# Designing a nanobody against a Bacteroidota acylphosphatase

The target is acylphosphatase from a Bacteroidota bacterium.

Target sequence: MPRARWRVQIFGKVQGVFFRKYAQMTAESLGLGGFVQNEPDGSVLAEIEGEEDALEKFVQWAHRGSPAARVERVVVKKDLPLVGEQAFRITG

Starting nanobody, numbered sequentially along the chain: QVQLAESGGGLVQAGGSLRLSCAASGRNLSLYNMGWFRQAPGKERDFVAGILGIQGLIYYADSVKGRFTITRDNYKNTLYLQMDSLKPEDTAVYYCKGILLNLDNDNFEKVWGQGTLVTVSS

This is the structural model for those sequences.
Amino acid sequence: MPRARWRVQIFGKVQGVFFRKYAQMTAESLGLGGFVQNEPDGSVLAEIEGEEDALEKFVQWAHRGSPAARVERVVVKKDLPLVGEQAFRITG
Amino acid sequence: QVQLAESGGGLVQAGGSLRLSCAASGRNLSLYNMGWFRQAPGKERDFVAGILGIQGLIYYADSVKGRFTITRDNYKNTLYLQMDSLKPEDTAVYYCKGILLNLDNDNFEKVWGQGTLVTVSS
């Protein structure tokens, strides 16, 4: 399967609800590398890298997010350059 | 913390089927990211199949897609792995694993069962 890297930005009540921790769990369960962080505008930003079907599962998860989250919108930008990240980290 | 106990392993001929169970006690299984892993002799523990927490999203390793089915019975608090069209290369000790974010201390609870042996003969 081809590897890809996507940017995923998640809007709603998504900070202060453990979103980044659950995103880390999800990415690790799917074998994805990359990062997740809180943004100053209140959104959560992730970049995810790995097999395309795993990227799709991450995005499917993100539409619901963590149990306490209230996700309003998920914006995905595909076709980012590969970085070769194997681990998934919380960066901010 | 949850406690996990696997059962259902055994000896089976290639092409056969087995159903593994992972009974959970102490906590509600539906809150956990749950999965099956296997370890063949002399090898590292490999991912087999998983269910993502409350959302219930299911994912499989490529080597078992179409042959194995993971399910979760929330009433019985039990995770299952239906293994069909078994091959000798499926021979391994099978473990269930649960991961939950513990909100009281902001740490992941990671729990393994003891394992159940599956042997597939030619």

All structures and binding outcomes here are computed, not measured.

## Design 1: Q55D

Does the Q55D design retain less affinity than its parent, the starting nanobody?

Prediction: Yes, far less. In CDR2, Q55 hydrogen-bonds to the backbone of target W61 and G65 and rests against W61 and R64. The variant cannot be placed reliably, perhaps because aspartate is shorter, charged and unable to donate a hydrogen bond.

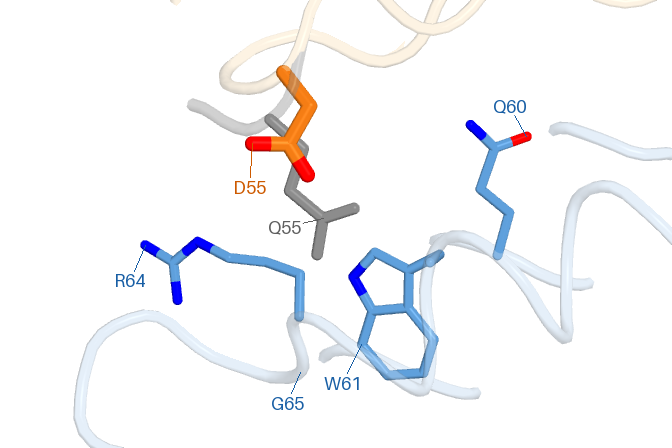
Q55D near target W61, R64 and G65, with the old side chain gray, the new one orange and target residues blue. Throughout, dashed lines are the polar contacts of just the one model drawn; some don't hold up in repeat predictions, and the text doesn't count them.

## Design 2: Q55K

Would Q55K leave binding unaffected?

Prediction: No, binding drops sharply, again with no dependable binding mode. Lysine has the length that aspartate lacks, but would bring positive charge close to target R64. Both results suggest that this spot prefers an uncharged residue.

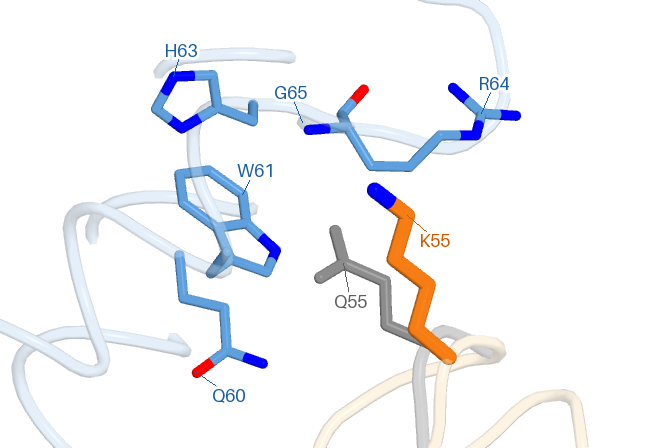
Q55K laid onto the parent's pose, near target W61, R64 and G65.

## Design 3: Q55Y

How does the Q55Y design bind compared with the parent?

Prediction: About as well. Tyrosine still lies against target W61 and R64 and bonds to the G65 backbone, although the W61 hydrogen bond goes, as does binder I54's contact with target P67. A neutral ring apparently covers most of glutamine's job. Q55 stays.

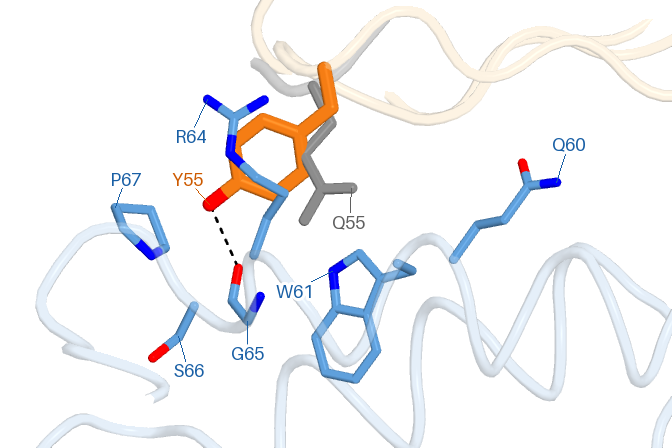
Q55Y beside target W61, R64, G65 and P67.

## Design 4: N33Y and L57K

Do N33Y and L57K leave binding better or worse?

Prediction: Much worse. In the parent, CDR1's N33 touches target M25, and CDR2's L57 leans on target Q60 and W61. The variant finds no convincing pose. Added bulk at 33 or charge at 57 could be responsible.

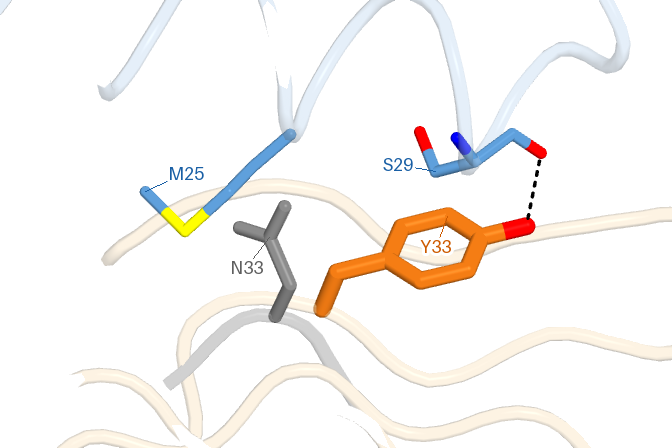
N33Y near target M25 and S29.

## Design 5: Q55D and F108I

Would one expect Q55D with F108I to bind less well than the parent?

Prediction: Yes, far less well, and its placement is uncertain. F108I removes a CDR3 ring that sits against target M25. Since Q55D alone is already very damaging, this says little about position 108.

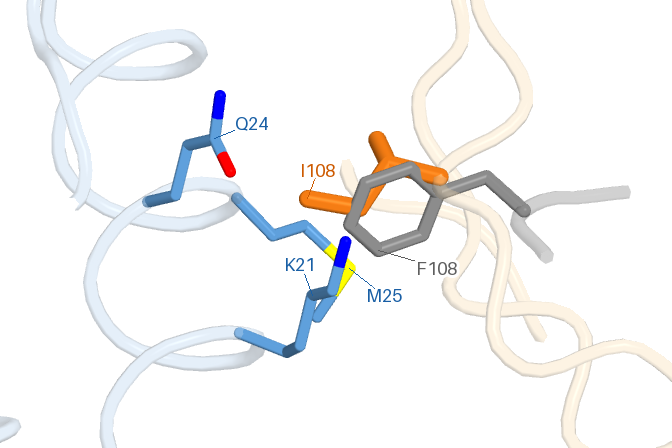
F108I near target K21, Q24 and M25.

## Design 6: I99V and F108W

How does affinity change with I99V and F108W?

Prediction: It falls steeply, with no trustworthy pose. In CDR3, I99 only grazes target M25, while F108 presses against it. Valine shrinks one side chain and tryptophan enlarges the other, so hydrophobicity alone seems insufficient for this pair.

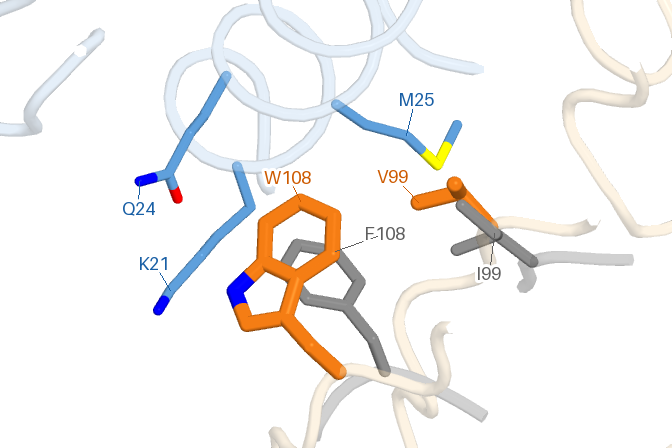
F108W and I99V near target K21, Q24 and M25.

## Design 7: I99P and F108M

Does the design with I99P and F108M retain less affinity than the parent?

Prediction: Yes, much less, and its position on the target is unresolved. Proline may distort the CDR3 backbone, and flexible methionine may replace the ring against target M25 poorly. Their effects cannot be separated.

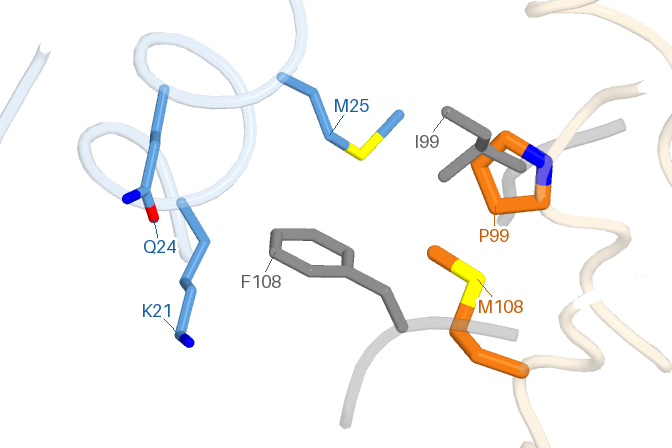
F108M and I99P laid onto the parent's pose, near target K21, Q24 and M25.

## Design 8: K110R

Would K110R leave binding unaffected?

Prediction: No, binding rises. CDR3's K110 has no consistent partner, whereas arginine lies against the target's helical E28 and forms a salt bridge with it. The charge is unchanged, so arginine's reach and broad guanidinium group probably make the difference. This design becomes the parent.

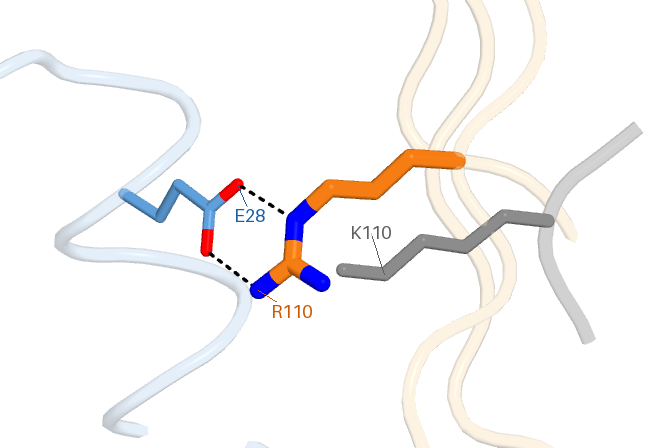
K110R beside target E28.

## Design 9: N33Y, I99Y and L101M

How does the design with N33Y, I99Y and L101M bind compared with the parent?

Prediction: Far more weakly, with no reliable arrangement. In this parent, N33 touches target M25 and hydrogen-bonds to S29, I99 meets M25 and E28, and CDR3's L101 meets K21 and Y22. Two tyrosines may crowd this helix, though no single swap can be blamed.

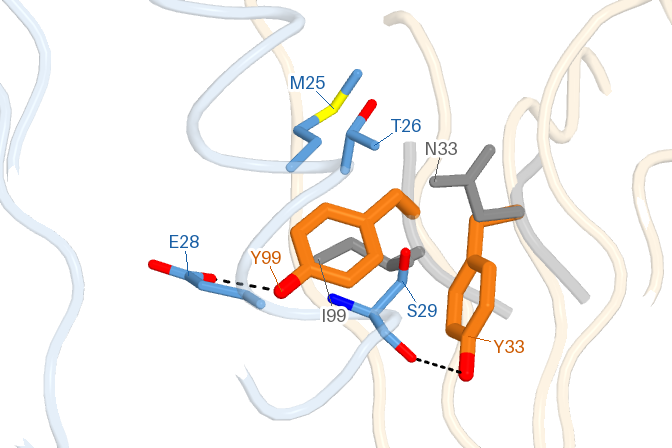
I99Y and N33Y near target M25, T26, E28 and S29.

## Design 10: L52I, I99L and L103E

Do L52I, I99L and L103E leave binding better or worse?

Prediction: Better. In CDR2, L52 merely brushes target T26, S29 and W61, while I52 settles against L30. L99 keeps the contacts with target M25 and E28. In CDR3, E103 keeps leucine's contact with target F18 and adds Y22, including a hydrogen bond. Binder D106 also reaches target K21.

Closer hydrophobic fit and the new bond may both help, but neither is tested alone. All three swaps are carried forward.

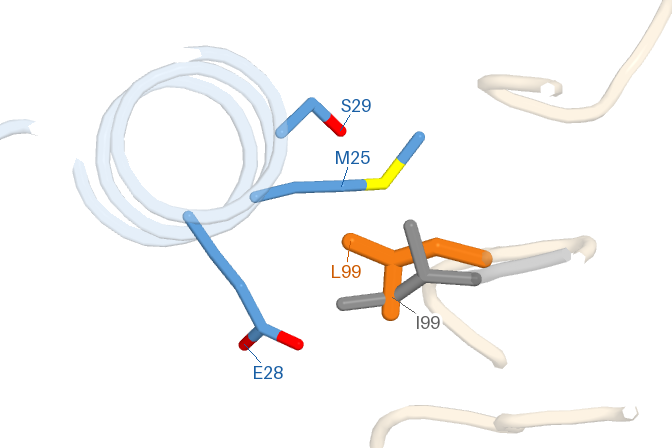
I99L beside target M25, E28 and S29.

## Design 11: Y59N

Would one expect Y59N to bind less well than the parent?

Prediction: Yes, less well. CDR2's Y59 spans target L30, D53 and A54 and hydrogen-bonds to E51 on a strand. Asparagine keeps L30 and A54 and picks up K57, but loses D53 and E51, probably because it lacks tyrosine's reach.

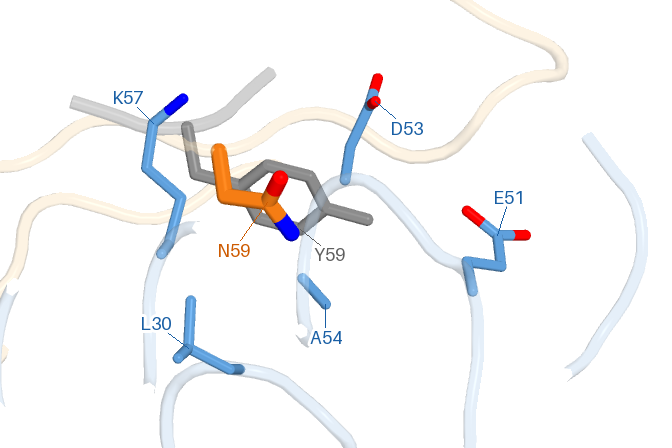
Y59N among target L30, E51, D53, A54 and K57.

## Design 12: I52Q, L57Y and L100W

How does affinity change with I52Q, L57Y and L100W?

Prediction: It falls greatly. Q52 trades contact with target L30 for a hydrogen bond to T26. Y57 leaves target Q60 and W61 to touch and bond with R64, and binder Q55 loses its hold on W61 and R64. CDR3's W100, like leucine, only skims target M25. New contacts appear elsewhere, but apparently cannot offset the disruption around W61.

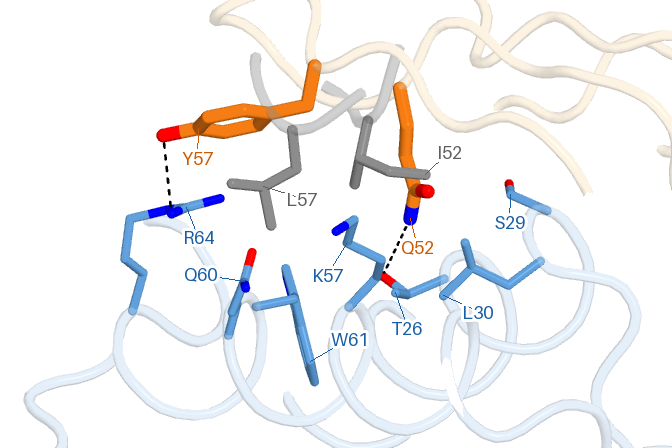
I52Q and L57Y near target T26, L30, Q60, W61 and R64.

## Design 13: N28A and L100R

Does the design with N28A and L100R retain less affinity than the parent?

Prediction: No, it holds more. Binder position 28, in CDR1, has no lasting target contact before or after, and R100 touches target M25 as lightly as leucine does. The contacts do not explain the gain. Both swaps join the parent.

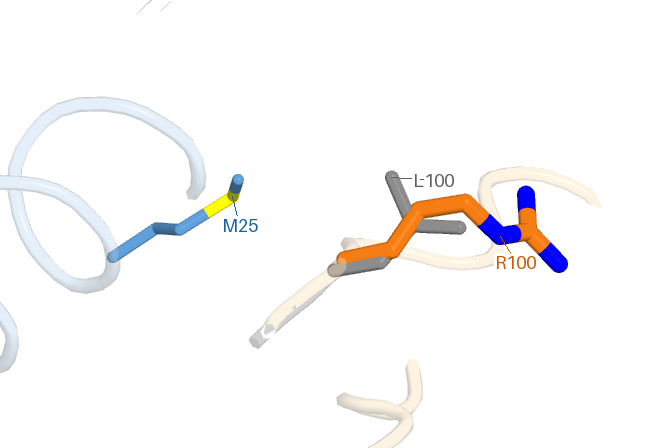
L100R near target M25.

## Design 14: N33S and L99D

Would N33S and L99D leave binding unaffected?

Prediction: No, binding drops sharply. S33 loses the hydrogen bond to target S29 and hardly reaches M25. D99 keeps target M25 but loses E28, whose like charge may repel it. Farther off, binder Y59 loses target E51 and D53, and binder D106 loses K21, suggesting a wider shift.

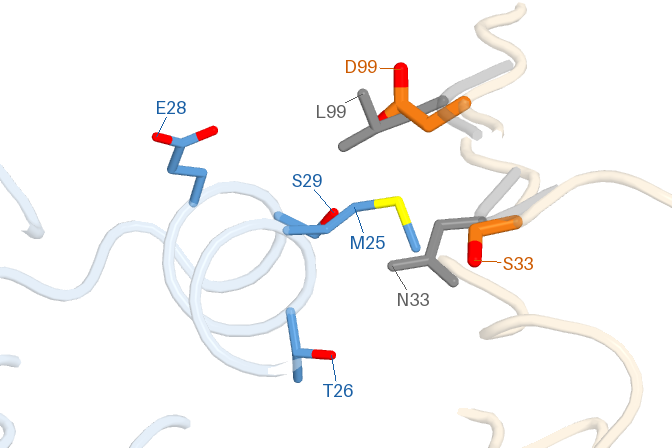
L99D and N33S near target M25, T26, E28 and S29.

## Design 15: F108I

How does the F108I design bind compared with the parent?

Prediction: Much more weakly. F108 here covers target K21, Q24 and M25. Isoleucine misses K21, and binder N33 slips off M25; an added contact between binder R110 and target E28 does not compensate. This lone swap suggests that the broad ring matters in its own right.

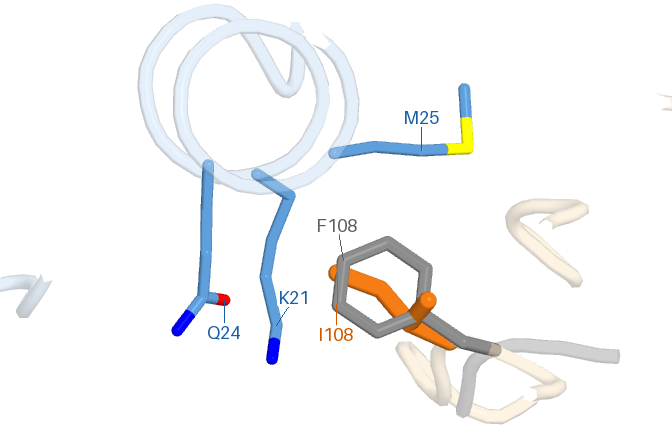
F108I beside target K21, Q24 and M25.

## Design 16: Q55D and F108I

On the current parent, do Q55D and F108I leave binding better or worse?

Prediction: Far worse. D55 forms a salt bridge with target R64 but gives up glutamine's packing and backbone bond at W61. I108 again misses target K21, and binder N33 loses its packing against M25 and S29. The salt bridge does not rescue the pair.

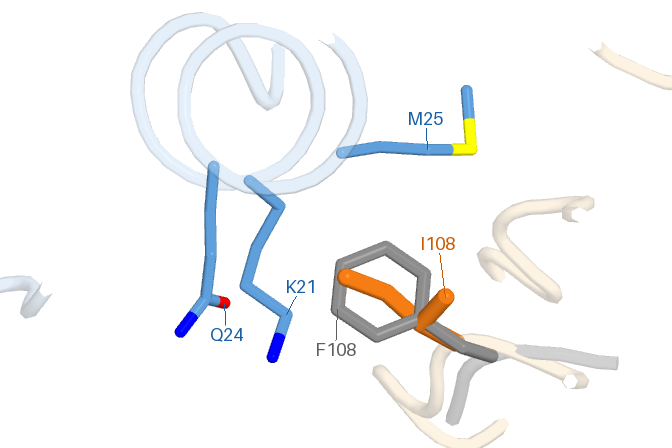
F108I near target K21, Q24 and M25.

## Design 17: I58A

Would one expect I58A to bind less well than the parent?

Prediction: No, binding is comparable. CDR2's I58 makes only glancing contact with target K57, and A58 hydrogen-bonds to it through the binder backbone. Binder I54 and Y59 gain contacts with target R64 and K57, respectively, without clear benefit. This side chain seems to contribute little, and the swap is not kept.

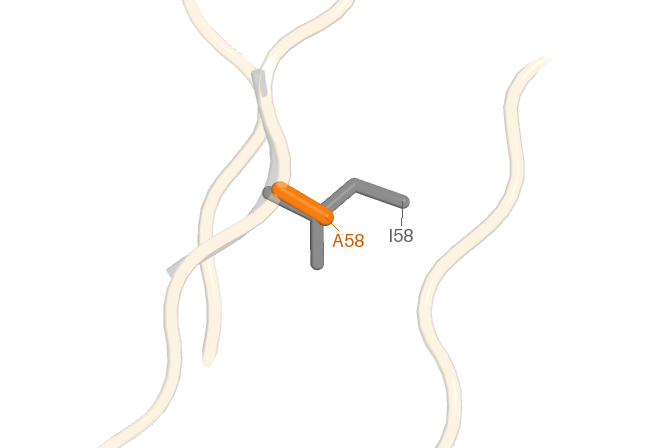
I58A, with no target residue close enough to be drawn.

## What the predictions favor

Design 13 is the best overall, carrying N28A, L52I, I99L, L100R, L103E and K110R. It has a confidently modelled interface and is predicted to bind far better than the starting nanobody.

Final sequence: QVQLAESGGGLVQAGGSLRLSCAASGRALSLYNMGWFRQAPGKERDFVAGIIGIQGLIYYADSVKGRFTITRDNYKNTLYLQMDSLKPEDTAVYYCKGLRLNEDNDNFERVWGQGTLVTVSS

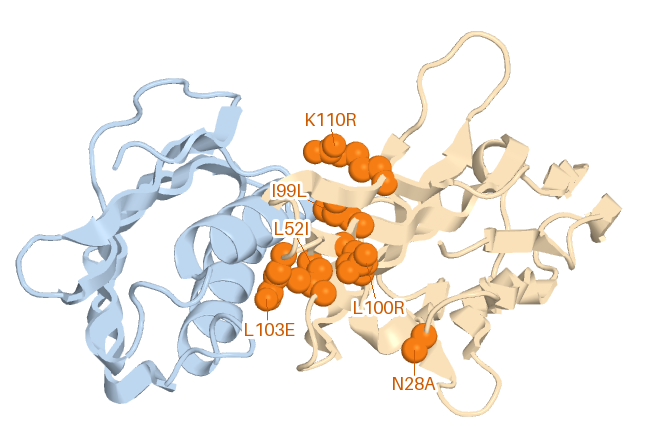
The final complex, with the target pale blue, the binder pale orange and side chains that differ from the start as orange spheres.

Along the target helix from K21 to L30, the predictions favor a phenylalanine at binder 108 over K21, Q24 and M25, and arginine at 110, which joins binder K97 in pairing with target E28. The best design also uses aliphatic residues at 52, 99 and 101, asparagine at 33 to bond with target S29, and glutamate at 103 to bond with Y22, though these are never tested singly.

On the helix from D53 to R64, they favor uncharged glutamine or tyrosine at binder 55, with L57 retained beside target W61. Binder 59 does better with a tyrosine that reaches target E51, while framework K65 pairs with D53.

They disfavor aspartate or lysine at binder 55, isoleucine at 108 and asparagine at 59. Combinations that put tyrosine or serine at 33, proline, tyrosine or aspartate at 99, or lysine or tyrosine at 57 also fare poorly. New polar bonds are not expected to help when they come at the cost of established packing.